# Swapping side chains on an antibody against a DUF465 protein

The surface this antibody Fv covers is mostly helical, with leucines and a methionine set among charged and polar side chains. It belongs to the target, a DUF465 domain-containing protein from Desulfovibrionaceae. Every structure and binding outcome here is computed, not measured.

Target: MLDWFKTKFHEHRERRRIARELEPESFRVLARELRDLAVIAQRLWPRQHKFYAKIKRIQAEMEQLDKLASKPEFRRLSPEKRMQLRQSLIQSRDQLIETVQTAPSPTSMLQ

Starting design: VH: QITLKESGPTLVKPTQTLTLTCTVSGFSLIIYQMHWIRQPPGKALEWLGVIFTNDDEEYNAAFMSRLTITKDNSKNQVVLTMNNMDPVDTATYYCARVELLIFGPDYWGQGTLVTVSS VL: DIQMTQSPSSLSASVGDRVTITCKASQDIDDLLAWYQQKPGKAPKLLIYDAKKRFTGVPDRFSGSGYGTDFTFTISSLQPEDIATYFCQQALEYPATFGQGTKLEIK

A model of the two together, with the target as the first chain:
Amino acid sequence: MLDWFKTKFHEHRERRRIARELEPESFRVLARELRDLAVIAQRLWPRQHKFYAKIKRIQAEMEQLDKLASKPEFRRLSPEKRMQLRQSLIQSRDQLIETVQTAPSPTSMLQ
Amino acid sequence: QITLKESGPTLVKPTQTLTLTCTVSGFSLIIYQMHWIRQPPGKALEWLGVIFTNDDEEYNAAFMSRLTITKDNSKNQVVLTMNNMDPVDTATYYCARVELLIFGPDYWGQGTLVTVSS
Amino acid sequence: DIQMTQSPSSLSASVGDRVTITCKASQDIDDLLAWYQQKPGKAPKLLIYDAKKRFTGVPDRFSGSGYGTDFTFTISSLQPEDIATYFCQQALEYPATFGQGTKLEIK
């Protein structure tokens, strides 16, 4: 009996957390985070063609997402599809963070 | 199940306008870029253009004066219009979707062969 | 526009063989390269994106590698159902451009 109530409470809290993560504003926040990381990365990797070209593509797509998430049609996407999109954004953010963390030092570029 | 299907005329005379409709199911057009790509017989694939999630468009410069891409999210349809067809435009025409951050098409339609001849 | 040069144009191999196809971009495209399989009369199917990531449901015998301008696609152990033409595509900029294809046949 007590374990049944604890399970139901956890399930309720988890559903509420997931619902908040799938709100359009959460996607706009992630899009802005990716754009901000792109700016930082461009300052750290001015000579890295891989980083520069791919970063500009990510920036353009995050601008599309920011606008898309503000449209009423975005809420009509299924929770499953919105979660899948969120997972893709998180994977891209993690890759971009790793790229920033491996940037060469400015001193090594001068030598 | 994700499906894309191209439909329209299979035979077009030179100078006529081609209109092809891509009808999709199993996904929402709101979050996908929709691309048109063709393959002339025995030749490489040629990218024609895209309509983005924000309804902006981009066209291959070689064709841009002749191309228009539109979409209707409520009908699950994307339409390609290509003016002034010529025999060299004979090809199989595909629509394809692109998910954000994958950058290239993940699902394609079966294609429709369009022959341009007198 | 970015040109994609693919080699070889055709290839014959036996079941169980390791097959390698290469693609060269006319300029640096980072890892924004995709590989497709196209069987006769059918639409292309995405196998690999971002040079090395397998798309959903793609068997692990298919792999990709490379960065910048030189890219490699590998089938580790060729199966009879792998008879197809294989294309690369750069996904960095518009217009998207494709390799001319490699026709793979079984001996």

Antibody residues are marked heavy or light and numbered sequentially along each chain, not by an antibody scheme. Each trial alters the current lead, initially the starting design, and is compared with it.

## Trial 1: heavy L101F + heavy F103L

In CDR-H3, heavy L101 rests against target M62, S88 and L89, with a backbone hydrogen bond to E61. Heavy F103 lies against target R57 and E61. What happens if they trade side chains?

Prediction: Binding becomes far less likely, and the model finds no reliable placement for the antibody. Neither swap can be blamed individually, and both are dropped.

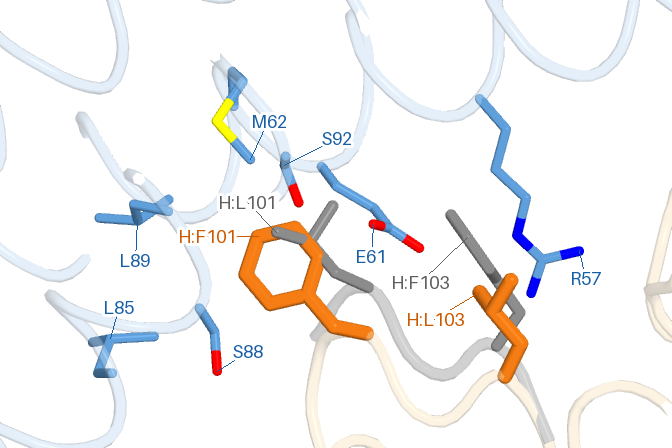
Heavy L101F + heavy F103L near target R57, E61, M62 and L89, with old side chains gray, new ones orange and target residues blue. The close-ups each come from a single predicted structure, whose polar contacts are dashed; only those that persist from model to model count as bonds in the text.

## Trial 2: heavy L101S

Heavy L101 meets target M62, S88 and L89. How does a small, polar serine fare there?

Prediction: The variant is far less likely to bind, by the model, so leucine stays. No dependable pose emerges, perhaps because serine cannot cover this largely nonpolar patch.

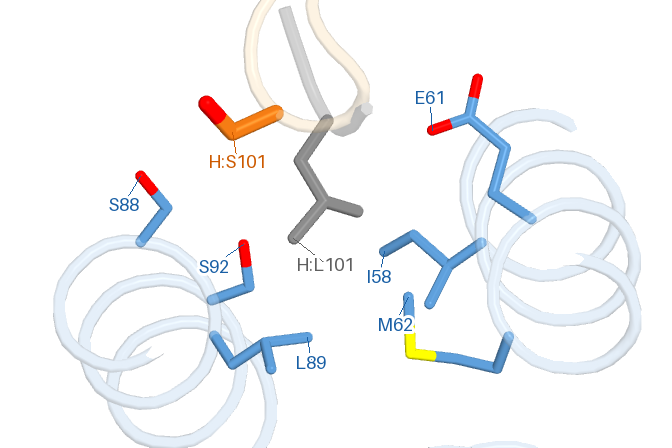
Heavy L101S laid onto the earlier design's pose, near target M62, S88 and L89.

## Trial 3: heavy S28D + heavy N54L

Heavy S28 in CDR-H1 has no lasting contact, while heavy N54 in CDR-H2 grazes target Q64, K67 and K71. What do aspartate and leucine change?

Prediction: The model finds this design more likely to bind, and it becomes the current lead. Heavy D28 forms a salt bridge with target R76, and heavy L54 settles against target Q64, K67 and L68, though heavy I31 loses target L68. Charge pairing, added packing or both could explain the gain.

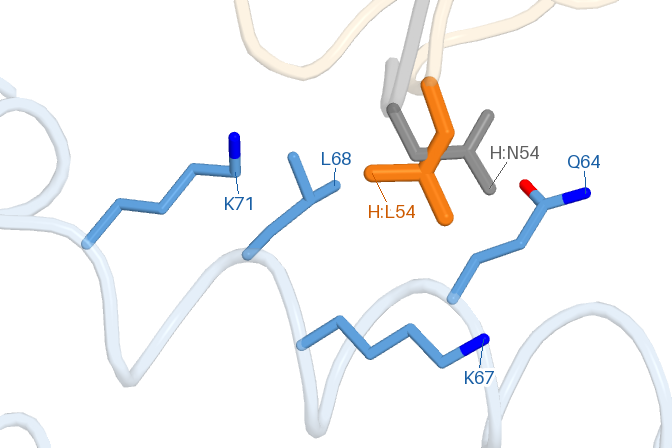
Heavy N54L beside target Q64, K67, L68 and K71.

## Trial 4: heavy I31V

Heavy I31 in CDR-H1 touches target L77 and K81. What follows from removing one carbon?

Prediction: Modelled binding is less likely, so isoleucine remains. Valine keeps target L77 and gains L68 and F74, but loses K81. Touching more residues need not mean fitting them better.

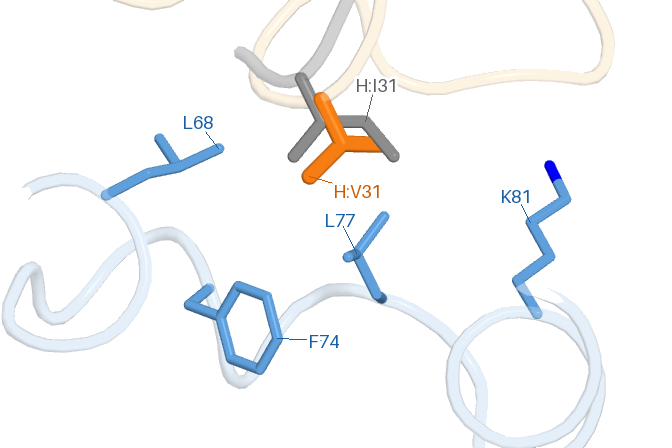
Heavy I31V among target L68, F74, L77 and K81.

## Trial 5: heavy L54Q + light D30Q

Heavy L54 lies along target Q64, K67 and L68, and light D30 in CDR-L1 meets target K50 and F51. How does glutamine serve in both places?

Prediction: The pair is less likely to bind, by the model, and is set aside. Heavy Q54 keeps target L68 and hydrogen-bonds to K71. Light Q30 touches target K50 and A53, bonding to the latter's backbone. These bonds may not repay the lost packing, but either swap could be responsible.

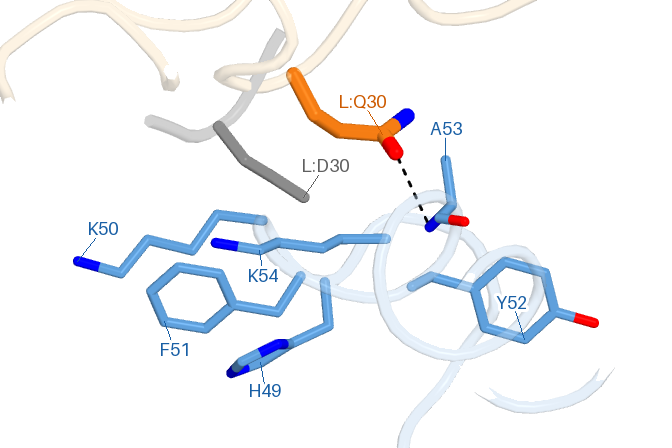
Light D30Q beside target K50, F51 and A53.

## Trial 6: light L92A

Light L92 in CDR-L3 touches target A53 and makes a backbone hydrogen bond to R57. What does trimming it to alanine do?

Prediction: Binding becomes more likely in the model, making this the current lead. Alanine only skims those target residues, but elsewhere heavy I31 regains target L68, heavy D56 hydrogen-bonds to target Q64, and heavy L101 gains contact with target S88. Less bulk may let the heavy chain seat better.

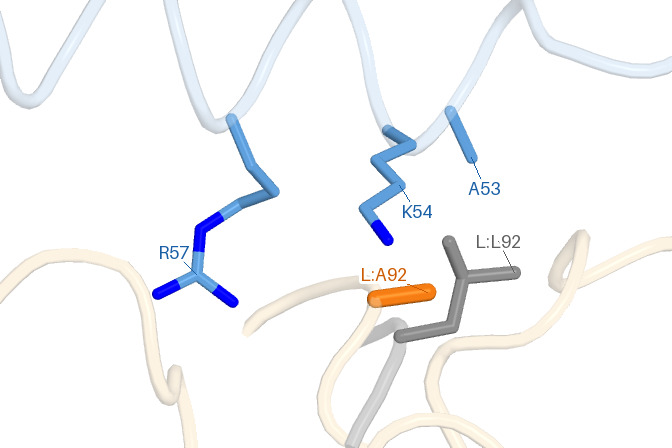
Light L92A near target A53, K54 and R57.

## Trial 7: light A92W

Light A92 scarcely reaches target A53 and R57. What if it becomes tryptophan?

Prediction: The model rates binding far less likely, and alanine stays. The ring meets target A53 and the heavy chain gains some packing, but light D30 loses target F51, A53 and its bond to the K54 backbone. The bulk probably dislodges CDR-L1.

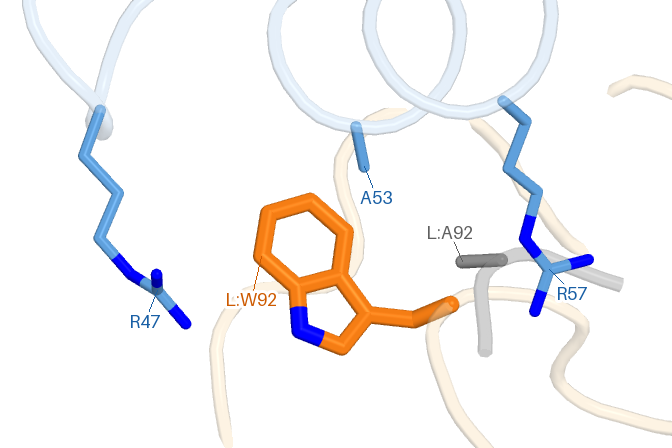
Light A92W near target R47, A53 and R57.

## Trial 8: light E93Q

Light E93 in CDR-L3 only brushes target R57. Does removing its charge matter?

Prediction: Binding is about as likely as before, by the model, and the swap is not kept. Glutamine is equally peripheral, suggesting that the charge contributes little.

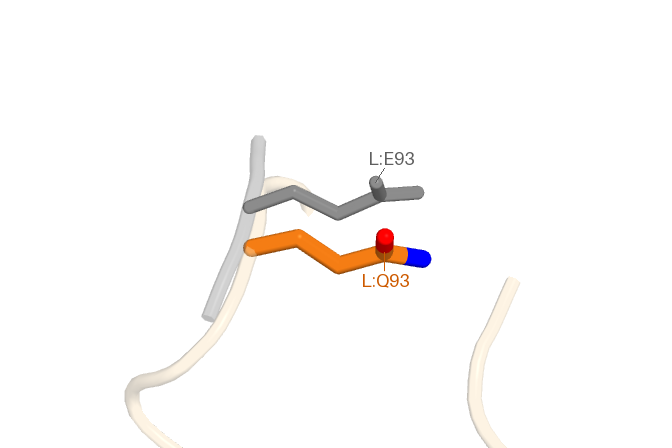
Light E93Q, with no target residue close enough to draw.

## Trial 9: light D30W + light A92E

Light D30 touches target F51 and A53 and hydrogen-bonds to the backbone of Y52, A53 and K54. Light A92 grazes target A53 and R57. How do tryptophan and glutamate compare?

Prediction: Together they make binding less likely in the model and are dropped. Light W30 meets target K50 and A53 and bonds to the H49 backbone, while light E92 remains marginal. Other contacts shift, including loss of the salt bridge to target R76. Giving up aspartate's backbone bonds may hurt, though the pairing obscures the cause.

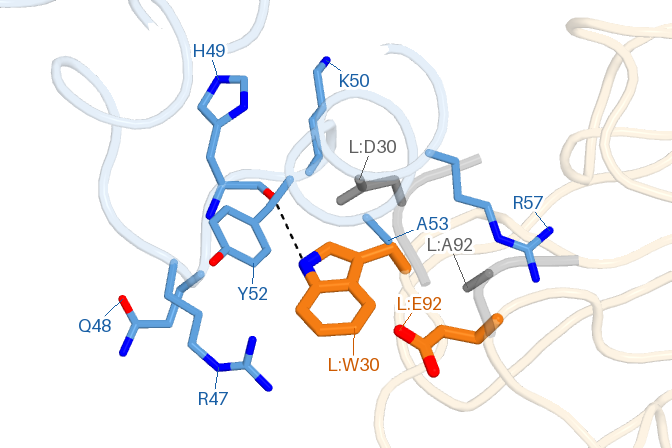
Light D30W + light A92E near target H49, K50, A53 and R57.

## Trial 10: heavy L100N + heavy L101Y

Heavy L100 in CDR-H3 contacts target E61 and L65, and heavy L101 covers target M62, S88 and L89. What comes of an amide beside an aromatic ring?

Prediction: By the model, the design is far less likely to bind, so both leucines stay. Without a trustworthy pose, contacts cannot tell whether polarity or bulk is at fault.

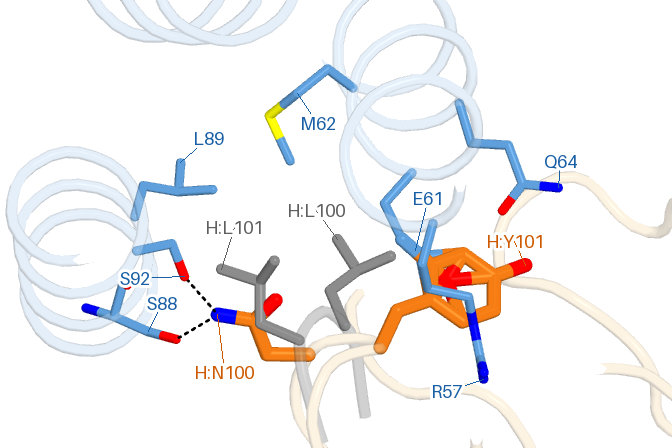
Heavy L100N + heavy L101Y near target E61, M62, S88 and L89.

## Trial 11: heavy D28L

Heavy D28 makes a salt bridge with target R76. What happens with leucine instead?

Prediction: The modelled chance of binding hardly moves, and aspartate is retained. Leucine leans on target R76 and L77, so packing apparently compensates for the lost charge pair.

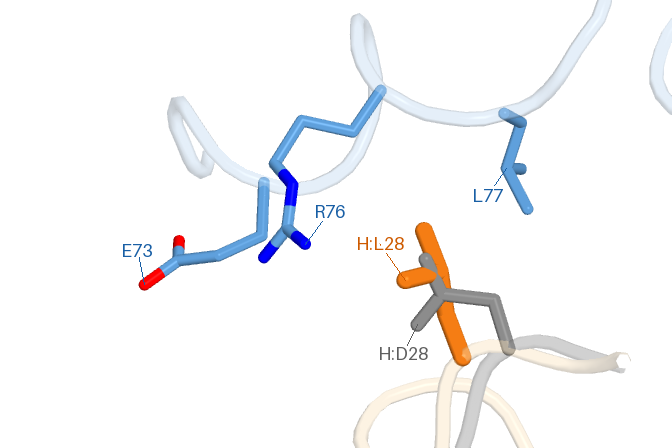
Heavy D28L beside target E73, R76 and L77.

## Trial 12: heavy L100H

Heavy L100 sits against target E61 and L65. How does histidine's polar ring fare?

Prediction: Binding is far less likely, by the model, and the swap is rejected. Histidine trades those contacts for a hydrogen bond to target S88, while other heavy residues lose contacts with target Q64, L68 and K81. The ring seems to unsettle neighbouring loops.

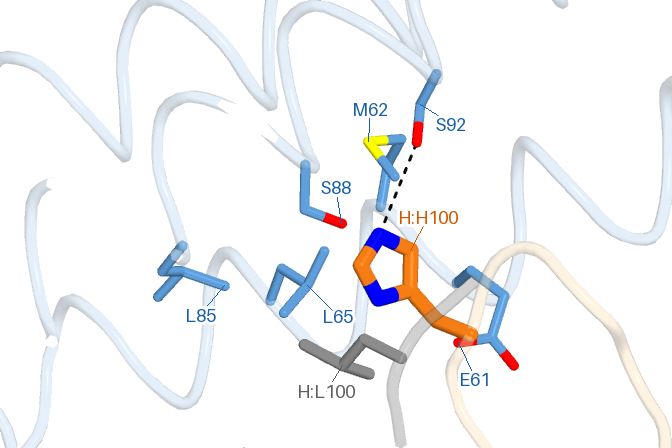
Heavy L100H among target E61, L65, L85 and S88.

## Trial 13: heavy L100I

What if heavy L100, against target E61 and L65, becomes its isomer isoleucine?

Prediction: The model finds binding about equally likely, and the current lead stands. Isoleucine meets target L85 instead, suggesting that aliphatic character matters more here than the exact partner.

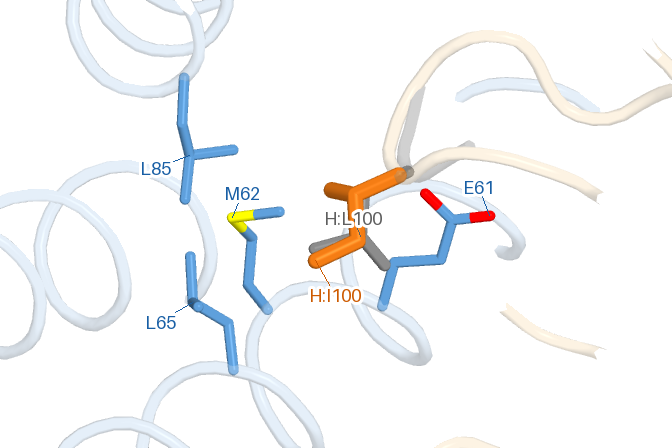
Heavy L100I among target E61, M62, L65 and L85.

## Trial 14: light D31L

Light D31 in CDR-L1 touches target K54 and forms a salt bridge with it. What does a nonpolar replacement do?

Prediction: The computed likelihood of binding is little changed, so aspartate stays. Leucine finds target F51, while the heavy chain loses polar bonds to target K81 and gains packing against target R76 and K54. These changes may cancel.

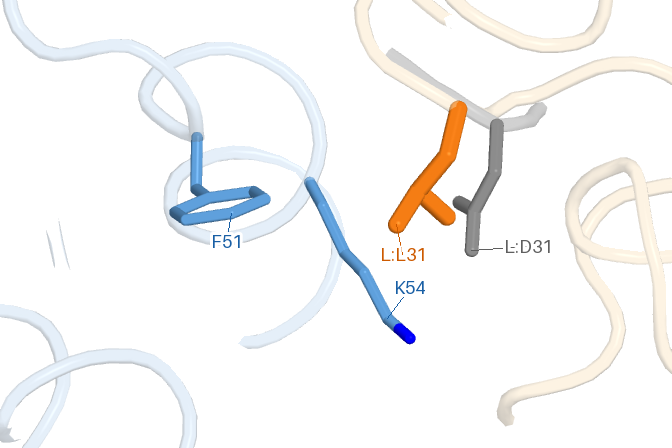
Light D31L beside target F51 and K54.

## Trial 15: heavy L100N

Heavy L100 contacts target E61 and L65. What does asparagine do here by itself?

Prediction: This swap alone makes modelled binding far less likely and is discarded. No convincing pose results. Since asparagine is near leucine in size and isoleucine is tolerated, polarity is the probable cause.

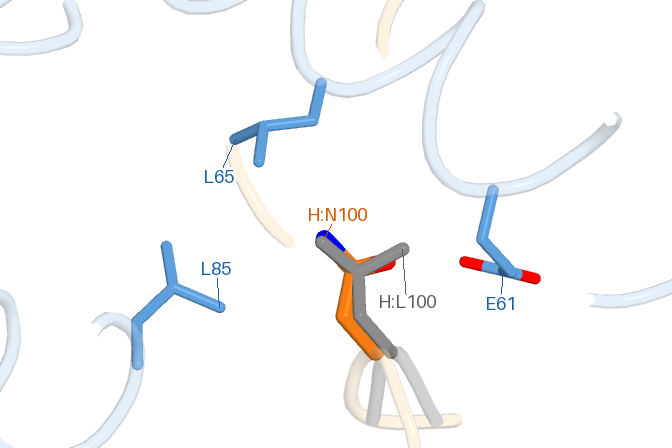
Heavy L100N near target E61, L65 and L85.

## Trial 16: heavy T53I

Heavy T53 in CDR-H2 hydrogen-bonds to target Q64 and touches L68. How does isoleucine, also branched but without a hydroxyl, compare?

Prediction: It is more likely to bind, by the model, and joins the current lead. Heavy I53 rests on target Q64 and L68. Heavy D28 gains target L77, heavy I31 moves from target L68 to L85, and heavy I30 loses target E73. Nonpolar packing appears to outweigh the hydrogen bond.

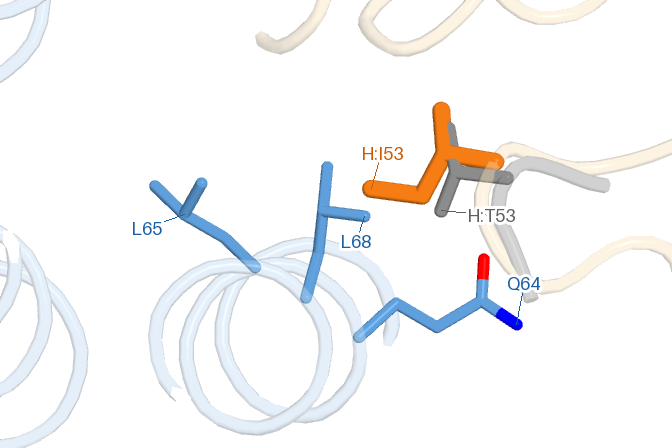
Heavy T53I beside target Q64, L65 and L68.

## Trial 17: heavy I53K

Heavy I53 covers target Q64 and L68. What does a long, charged lysine do there?

Prediction: The model makes binding far less likely, so isoleucine stays. Lysine keeps only target L68, and CDR-H1 contacts rearrange, with heavy I31 losing target L85 and heavy Y32 its packing against target K81. A charge beside target leucines is probably costly to bury.

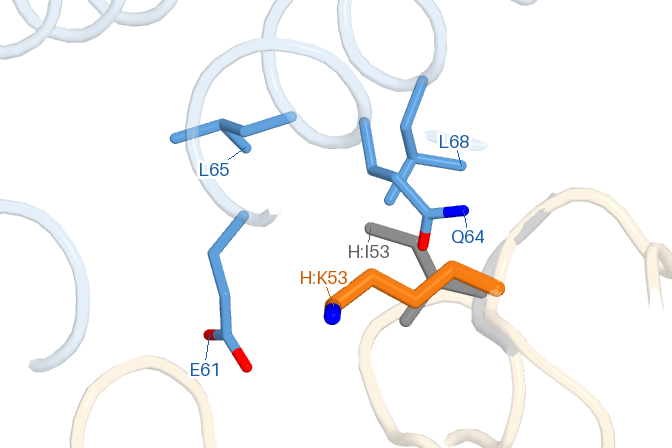
Heavy I53K near target E61, Q64, L65 and L68.

## Trial 18: heavy Q33Y + heavy L101Q

Heavy Q33 in CDR-H1 hydrogen-bonds to target E61, as does the backbone of heavy L101, whose side chain now meets target M62, L89 and S92. What follows from tyrosine and glutamine?

Prediction: The pair is far less likely to bind in the model, and neither is kept. No reliable pose is found. Polarity at heavy 101 would fit the serine result, but tyrosine may contribute.

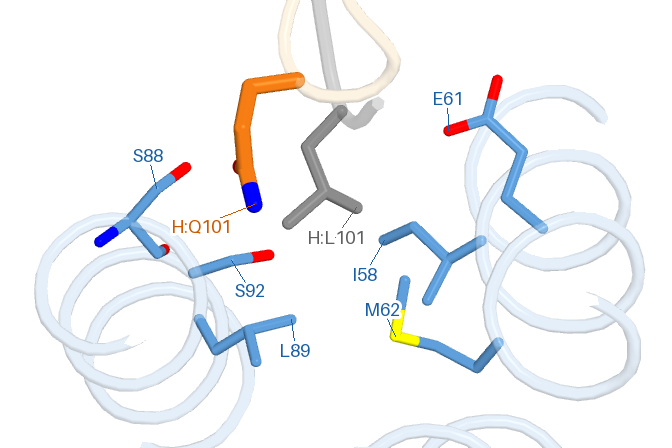
Heavy L101Q laid onto the earlier design's pose, near target E61, M62, L89 and S92.

## The final design and what the target wants

The best design carries heavy S28D + heavy T53I + heavy N54L + light L92A. By the model it is far more likely to bind than the start, and its interface is predicted with confidence.

Final design: VH: QITLKESGPTLVKPTQTLTLTCTVSGFDLIIYQMHWIRQPPGKALEWLGVIFILDDEEYNAAFMSRLTITKDNSKNQVVLTMNNMDPVDTATYYCARVELLIFGPDYWGQGTLVTVSS VL: DIQMTQSPSSLSASVGDRVTITCKASQDIDDLLAWYQQKPGKAPKLLIYDAKKRFTGVPDRFSGSGYGTDFTFTISSLQPEDIATYFCQQAAEYPATFGQGTKLEIK

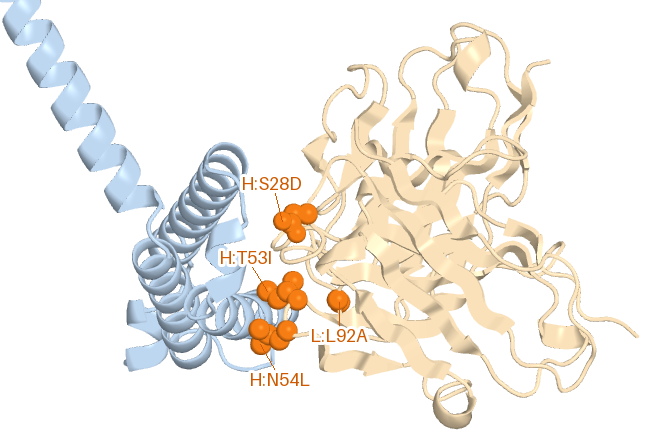
The final complex, with the target pale blue, the binder pale orange and side chains that differ from the start as orange spheres.

The predictions favor an aliphatic core in CDR-H3: leucine or isoleucine at heavy 100, near target L65 and L85, and leucine at heavy 101, against target M62 and L89. Beside it they favor isoleucine at heavy 31 and 53. Leucine at heavy 54, on target L68, and aspartate at light 30, bonded to the target backbone, also look suitable, though neither position is tested alone.

Light 92 does best when small, while the charges at heavy 28, light 31 and light 93 each appear replaceable. The model argues against polar side chains at heavy 100 or 101, lysine at heavy 53 and a bulky ring at light 92.